User: The target is a chromo domain-containing protein from Mucor, possibly just one domain of it: MYIPPELNYDSDEDSKLEAAREKLKAKYKDMRIEKVTRRFKNATGQVKYSVIWANNPIEEMVPSKALQDHKDWDLVEHFEYQQAIRAAKKDKIY

The starting binder is a nanobody: QVQLVESGGGLVQAEGSLRLSCLVSGDIFLIPAMGWYRQAPGKQREFVARIFYDGLINYADSVRGRFTISKDNSKKTLYLQMGSLQPEDTAVYYCRLRSDTPYWGQGTQVTVSS

Co-folded model of the target and the binder:
Amino acid sequence: MYIPPELNYDSDEDSKLEAAREKLKAKYKDMRIEKVTRRFKNATGQVKYSVIWANNPIEEMVPSKALQDHKDWDLVEHFEYQQAIRAAKKDKIY
Amino acid sequence: QVQLVESGGGLVQAEGSLRLSCLVSGDIFLIPAMGWYRQAPGKQREFVARIFYDGLINYADSVRGRFTISKDNSKKTLYLQMGSLQPEDTAVYYCRLRSDTPYWGQGTQVTVSS
């Protein structure tokens, strides 16, 4: 018989995850996005993007939640639109 | 052109519920990711929830478990079901869609009294 875990054990872990996410947001806040190249989804449904940064052109896997308030979030949304367009074209008969 | 029209805002008591709607109209056949944002007086606009083209959903931590985003593609309408509302949720709520260009609605006021 399955017994779900106590909520108390999860509350401290949730607080640590939220704090880590806020540190990531602060890390990226002043960085500018040059390009988003890929989207990844893990088994728990967390989304990451492969991001190339301007003025420091390294490619980095960045959690979506660390970018949700980013000033260049529009570039992530544009990437998502292009992916949707490609998917729609793939389903058409030519 | 695309137009986004929000509705369903209003005044509600703390712990109450509201359902926001965002009607998408105009010349669009593919609705990509859509989302809700909010702006309280004197604060920056902040992300609330989004639903992606493939149905994936994101929530801001402050609303997770209390708000539910959904869409009805046949009605071209995005929804935000807001439950367990608190005074901190008081804001103008905006619908957003990004295609080749970004589009915003005019906003709908949500006021939660204590």

Where do they meet?

Advisor: Mainly along a helical stretch of the target, running from Trp73 and acidic Asp74, Glu77 and Glu80 to hydrophobic Tyr81, Ala84 and Ile85. All three nanobody CDR loops touch it, and CDR2 also reaches the target's strand residues Arg39, Lys41 and Val47. Numbering is sequential along each chain, with no antibody scheme. Every structure and binding outcome here is computed, not measured.

User: Would the S99A, D100Y mutant be preferred over the starting design?

Advisor: No, the start is predicted to bind better. Both CDR3 residues originally rest against target Tyr81. The new tyrosine still does, but the alanine hardly reaches it, and binder Arg98 stops packing against target Asp74. Either loss could contribute.

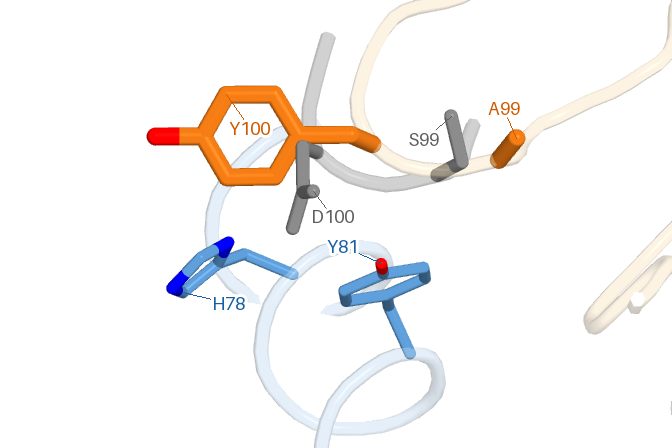
D100Y and S99A beside target His78 and Tyr81, with old side chains gray, new ones orange and target residues blue. The close-ups each come from a single predicted structure, whose polar contacts are dashed; the text follows the consensus of the predictions, so the two can differ.

User: So if I introduce R50W and N58T, does binding go down?

Advisor: Yes, predicted binding drops sharply. In CDR2, Arg50 lies against target Trp73, while Asn58 only grazes target Ser64. The mutant has no reliable placement, so its contacts are unknown. A bulky ring may be a poor substitute for a flexible cation near this acidic helix.

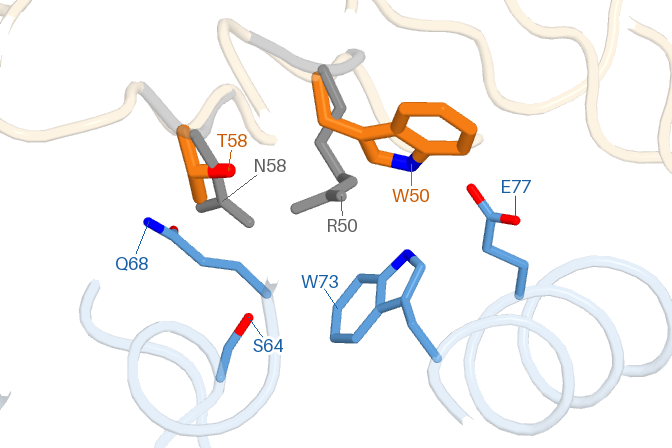
R50W and N58T laid onto the earlier pose, with target Ser64, Gln68, Trp73 and Glu77.

User: Any binding penalty from P32A with R98I?

Advisor: None; it's a predicted bonus, and this mutant becomes the current lead. In CDR1, Ala32 largely gives up proline's contact with target Tyr81. In CDR3, Ile98 still touches target Glu77 but loses His78 and the salt bridge to Asp74.

The pose shifts: binder Ile31 takes over target Ala84 and Ile85 from binder Leu30, binder Tyr53 gains target Ala87, and framework Phe47 leaves target Gln68. Better hydrophobic seating may outweigh the lost bridge, though neither swap can be credited alone.

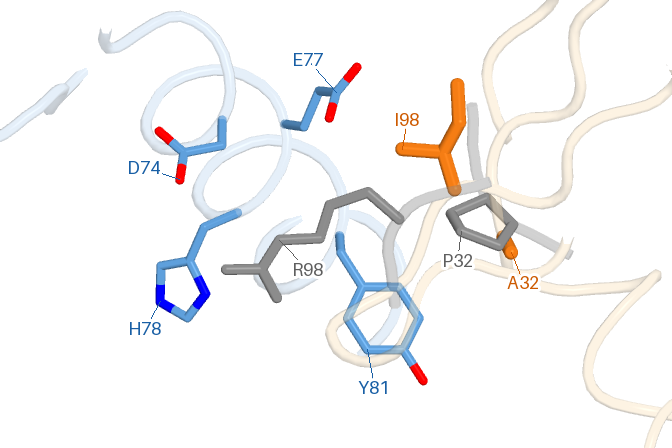
R98I and P32A with target Asp74, Glu77, His78 and Tyr81.

User: Would L30S with D54Q be preferred over the current lead?

Advisor: No, the lead is predicted to bind far better, and the mutant's position is uncertain. Leu30 in CDR1 now has no stable partner, whereas Asp54 in CDR2 forms a salt bridge with target Arg39. Neutralizing that aspartate is the likelier cause.

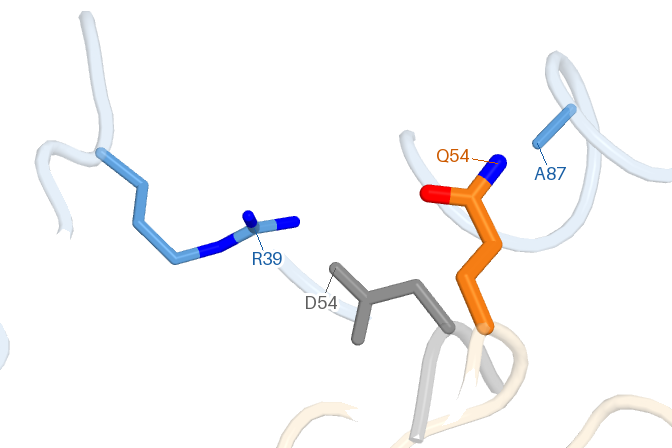
D54Q with target Arg39 and Ala87.

User: If I introduce I31L and D54P, does binding go down?

Advisor: Yes, steeply in the prediction, with no trustworthy pose. Binder Ile31 nestles among target Ala84, Ile85, Ala88 and Tyr94, where leucine's different branching may fit less well. Proline also removes the charge paired with target Arg39 and could distort CDR2.

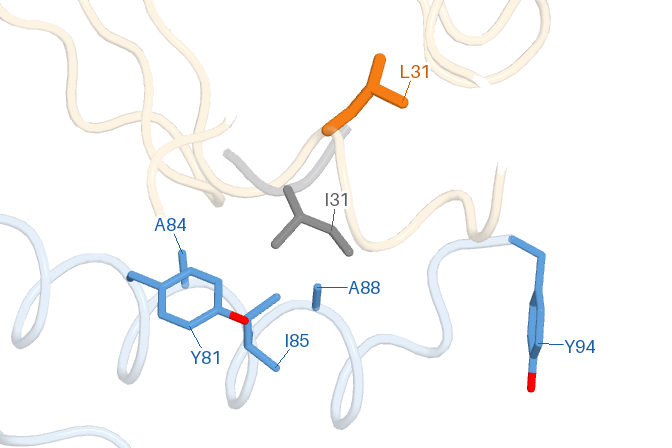
I31L with target Tyr81, Ala84, Ile85, Ala88 and Tyr94.

User: Any penalty from D54Y with D100Y?

Advisor: Yes, a large predicted penalty, and no dependable complex to inspect. The swaps remove two binder carboxylates: Asp54, which pairs with target Arg39, and Asp100, which hydrogen-bonds to target His78 and touches Tyr81. Three Asp54 replacements have now fared badly, suggesting its bridge matters, though each has a companion swap.

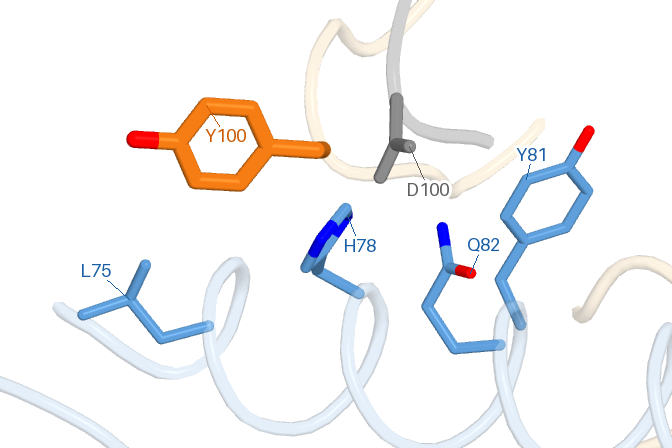
D100Y with target Leu75, His78, Tyr81 and Gln82.

User: Would F52S with D100I engage the target better than the lead?

Advisor: No, predicted binding is much worse, and the mutant finds no clear placement. Phe52 in CDR2 leans on target Glu80, a surface that little serine probably cannot cover. Isoleucine's side chain also cannot replace binder Asp100's hydrogen bond to target His78.

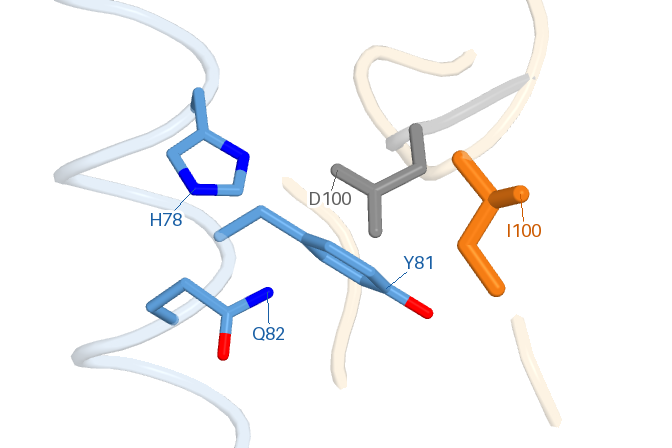
D100I laid onto the earlier pose, with target His78, Tyr81 and Gln82.

User: And if I pair D100I with I28E, does binding go down?

Advisor: Yes, it is predicted to drop. In CDR1, Glu28 hydrogen-bonds to target Tyr81, which isoleucine only brushed. Binder Ile100 keeps contact with that ring but loses the bond to target His78, apparently a poor trade. The milder decline hints that F52S does much of the previous mutant's damage.

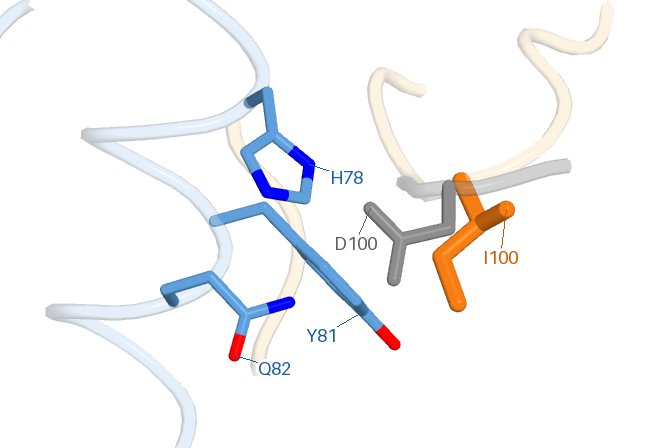
D100I with target His78, Tyr81 and Gln82.

User: Any binding penalty from A32L with Y53S?

Advisor: Yes, a heavy one in the prediction, leaving the pose unresolved. Tyr53 in CDR2 lies across target Ala84, Ala87 and Ala88 and hydrogen-bonds to Asp91. Small alanines leave room for a ring against the helix, and serine has neither that breadth nor that reach. Binder Leu32 might also crowd target Tyr81.

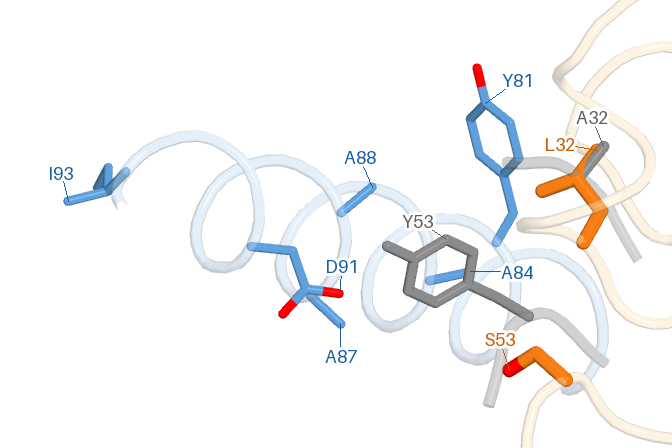
Y53S and A32L with target Tyr81, Ala84, Ala87, Ala88 and Asp91.

User: Would I31V with L56Y be preferred over the lead?

Advisor: No; neither is predicted to bind better, so the lead stays. Binder Val31 keeps isoleucine's hydrophobic partners. In CDR2, Tyr56 retains target Arg39 and Val47, exchanging Lys41 for a hydrogen bond to Ser64.

Elsewhere, binder Arg50 gains a salt bridge to target Glu77, and binder Tyr59 a backbone hydrogen bond to target Gln68. Framework Asp61, however, loses its bridge to target Lys65 and approaches the target's like-charged Glu22. These changes may cancel.

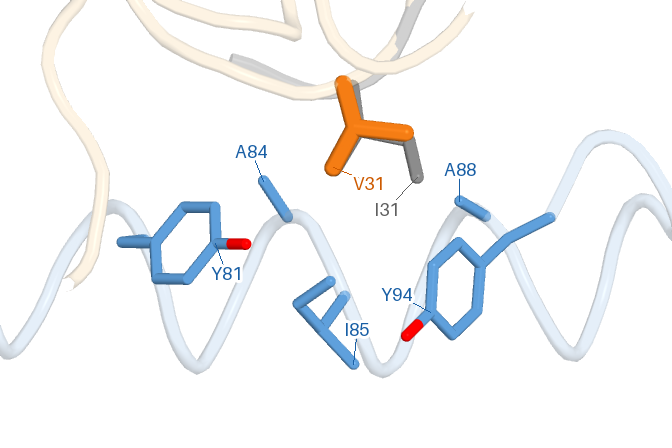
I31V with target Tyr81, Ala84, Ile85, Ala88 and Tyr94.

User: So if I introduce I31Y and L56W, does binding go down?

Advisor: Yes, computed binding falls. Binder Tyr31 trades target Tyr94 for Tyr81, while binder Trp56 trades target Arg39 and Lys41 for Tyr49 and Ser64. Despite new salt bridges from binder Arg50 and Arg96, binder Tyr53 loses target Ala87, Ala88 and Asp91. The larger rings may push it off its patch.

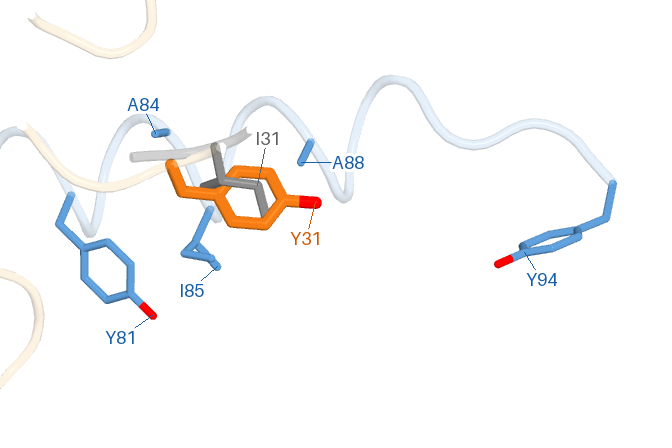
I31Y with target Tyr81, Ala84, Ile85, Ala88 and Tyr94.

User: Any penalty from A32Q with Y53I?

Advisor: Yes, a severe predicted penalty, without a credible pose. Isoleucine is hydrophobic but lacks binder Tyr53's flat ring and its hydroxyl for target Asp91. Binder Ala32, at the edge of target Tyr81, is again enlarged too, so the effects remain entangled.

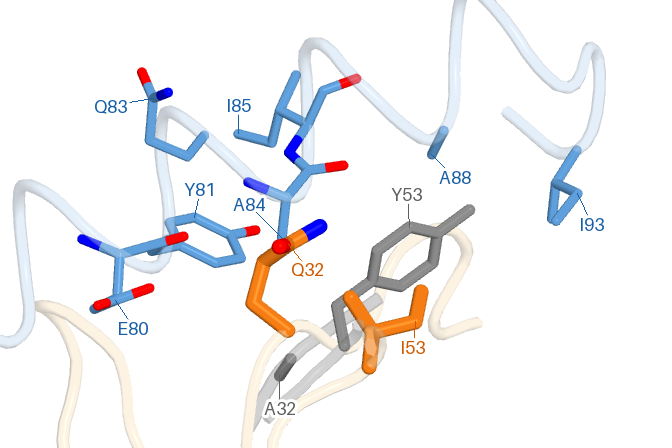
Y53I and A32Q laid onto the earlier pose, with target residues including Glu80, Tyr81, Ala84 and Ala88.

User: Would I31F with F52W be preferred over the lead?

Advisor: No, the lead is expected to bind far better. Both swaps enlarge side chains already touching the helix, binder Ile31 around target Ala84 and binder Phe52 at target Glu80. Crowding is plausible, but the mutant's placement is too uncertain to show it.

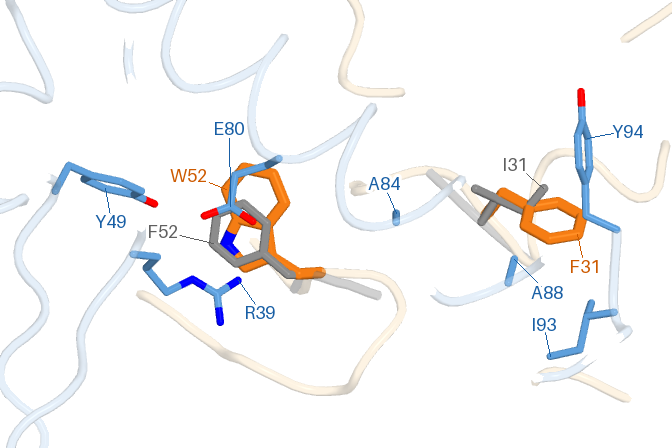
I31F and F52W laid onto the earlier pose, with target residues including Tyr49, Glu80, Ala84 and Tyr94.

User: If I introduce A33P and N58F, does binding go down?

Advisor: No, predicted binding goes up, and both swaps join the current lead. Neither old residue has a steady partner. Now Pro33 in CDR1 sits against target Glu80 and Tyr81, and Phe58 in CDR2 against target Ser64 and Trp73. Added nonpolar packing probably helps, though the swaps' shares are unknown.

Binder Ile28 also settles on target Tyr81, and binder Phe47 and Arg50 engage target Gln68. In exchange, binder Leu56, Asp61 and Asp100 lose their links to target Lys41, Lys65 and His78, respectively.

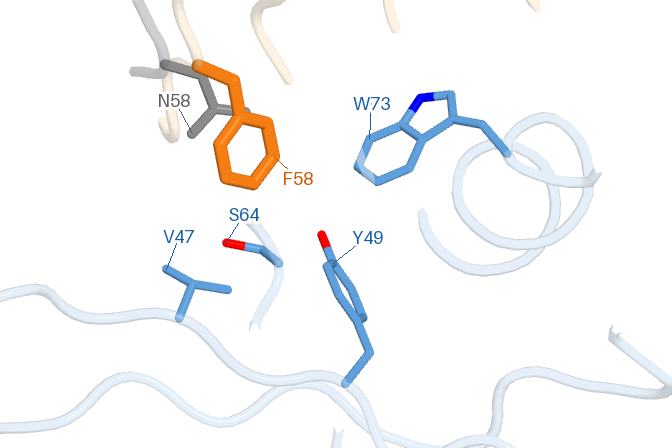
N58F with target Val47, Tyr49, Ser64 and Trp73.

User: Any binding penalty from R50G with Y53V?

Advisor: Yes, a large one is predicted, with no well-defined pose. In the lead, binder Arg50 lies on target Trp73, bridges to Glu77 and hydrogen-bonds to Gln68's backbone. Glycine has no side chain for those jobs, and valine cannot reproduce binder Tyr53's bond to target Asp91.

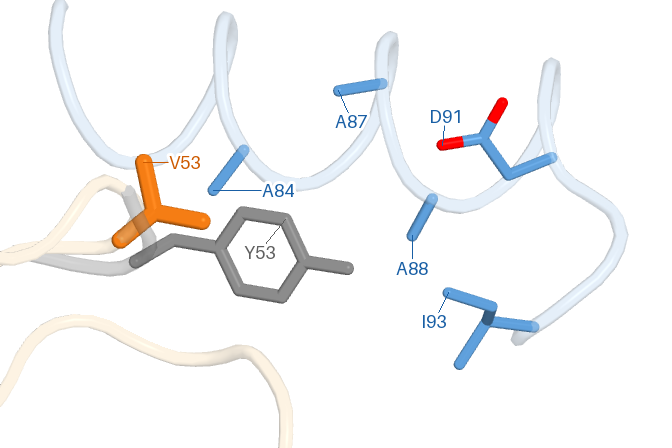
Y53V with target Ala84, Ala87, Ala88, Asp91 and Ile93.

User: Would R96N with S99M be preferred over the lead?

Advisor: No, the lead's modelled binding is far better. In CDR3, Met99 touches target Tyr81 as serine does, but Asn96 loses arginine's salt bridges to target Asp74 and Glu77. Binder Ile28 also leaves target Tyr81, and binder Phe47 and Arg50 release target Gln68. The missing positive charge is the likeliest cause.

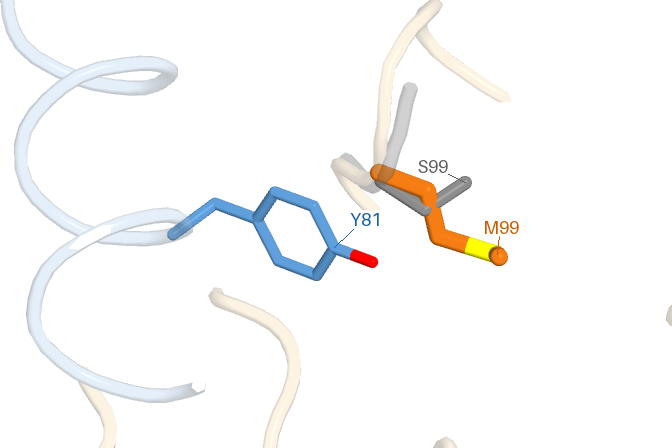
S99M with target Tyr81.

User: So if I introduce F52K and S99D, does binding go down?

Advisor: Yes, predicted binding plunges, and no convincing pose emerges. Lysine might seem suited to target Glu80, but this result and the F52S mutant suggest that binder position 52 needs a ring's packing. Binder Asp99 could also hurt by placing negative charge at target Tyr81, near the acidic patch.

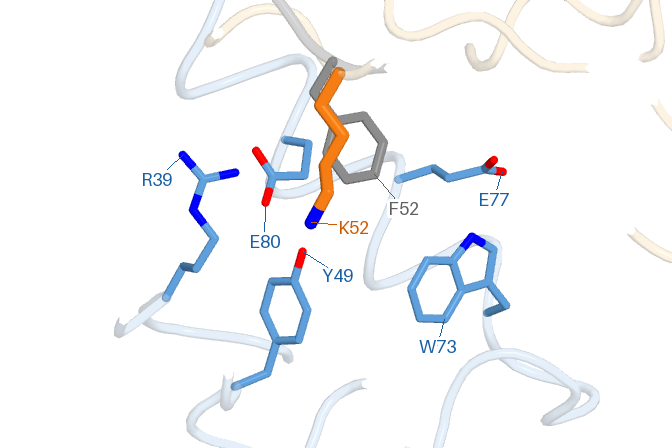
F52K laid onto the earlier pose, with target Arg39, Tyr49, Trp73, Glu77 and Glu80.

User: Any penalty from F52W with Y59N?

Advisor: None predicted, and no bonus either, so the lead stays. Binder Trp52 keeps target Glu80, adds Trp73, and hydrogen-bonds to Tyr49 and Glu80. CDR2 position 59 stays marginal, skimming target Lys65 instead of Gln68.

Binder Leu56 regains target Lys41, but binder Arg50 loses its bridge to target Glu77, and binder Ile31 and Tyr53 leave target Ala88, perhaps offsetting the gains. Tolerance of tryptophan here casts suspicion on I31F in the earlier pairing, although the lead has since changed.

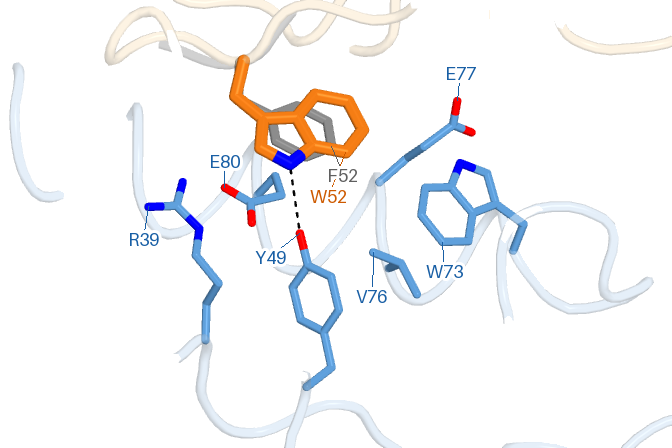
F52W with target Arg39, Tyr49, Trp73, Val76, Glu77 and Glu80.

User: Would R50V with F58I be preferred over the lead?

Advisor: No, the lead is predicted to bind much better, and the mutant cannot be placed reliably. Binder Arg50 and Phe58 both contact target Trp73. Shorter, branched side chains probably leave that ring uncovered, and valine cannot supply arginine's polar links to target Gln68 and Glu77.

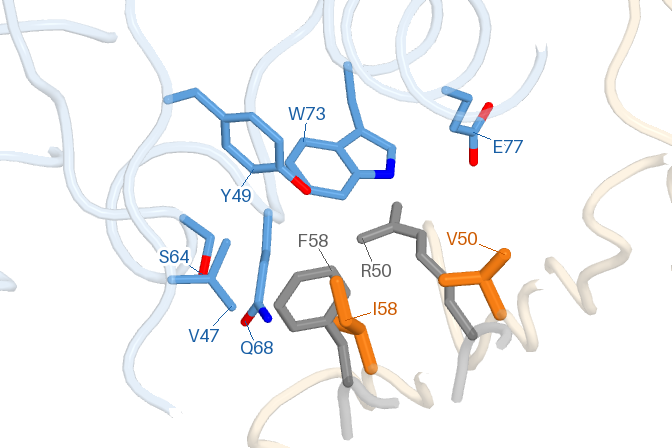
F58I and R50V with target Val47, Tyr49, Ser64, Gln68, Trp73 and Glu77.

User: Which design comes out best overall?

Advisor: The one carrying P32A, A33P, N58F and R98I. It is predicted to bind far better than the start, with moderate confidence in its interface: QVQLVESGGGLVQAEGSLRLSCLVSGDIFLIAPMGWYRQAPGKQREFVARIFYDGLIFYADSVRGRFTISKDNSKKTLYLQMGSLQPEDTAVYYCRLISDTPYWGQGTQVTVSS

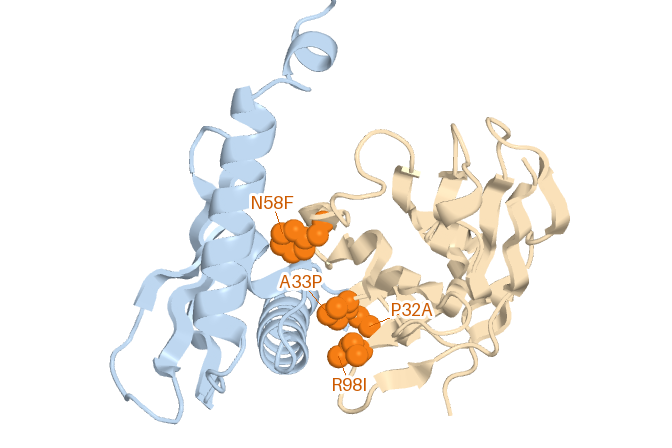
The whole final complex, with the target pale blue, the binder pale orange and side chains that differ from the start as orange spheres.

User: What does this target want from a binder?

Advisor: The predictions favor nonpolar packing along the helix, supported by matched charges. For packing, they favor a compact aliphatic residue at binder position 31, isoleucine or valine, and binder Tyr53 across the target's alanines, reaching Asp91. They also favor an aromatic at binder position 52 against target Glu80, and binder Pro33 and Phe58 against target Tyr81 and Trp73, respectively. Binder Ala32 and Ile98 are favored as a pair. For charge, they favor binder Arg50 and Arg96 facing the target's Asp74 and Glu77 patch, and binder Asp54 facing target Arg39.

They disfavor removing those charges, replacing the rings at binder positions 52 and 53 with nonaromatic side chains, and putting an aromatic at 31. Because the swaps all come in pairs, each single-position preference is an inference. Added contacts seem to help only when they outweigh what they displace.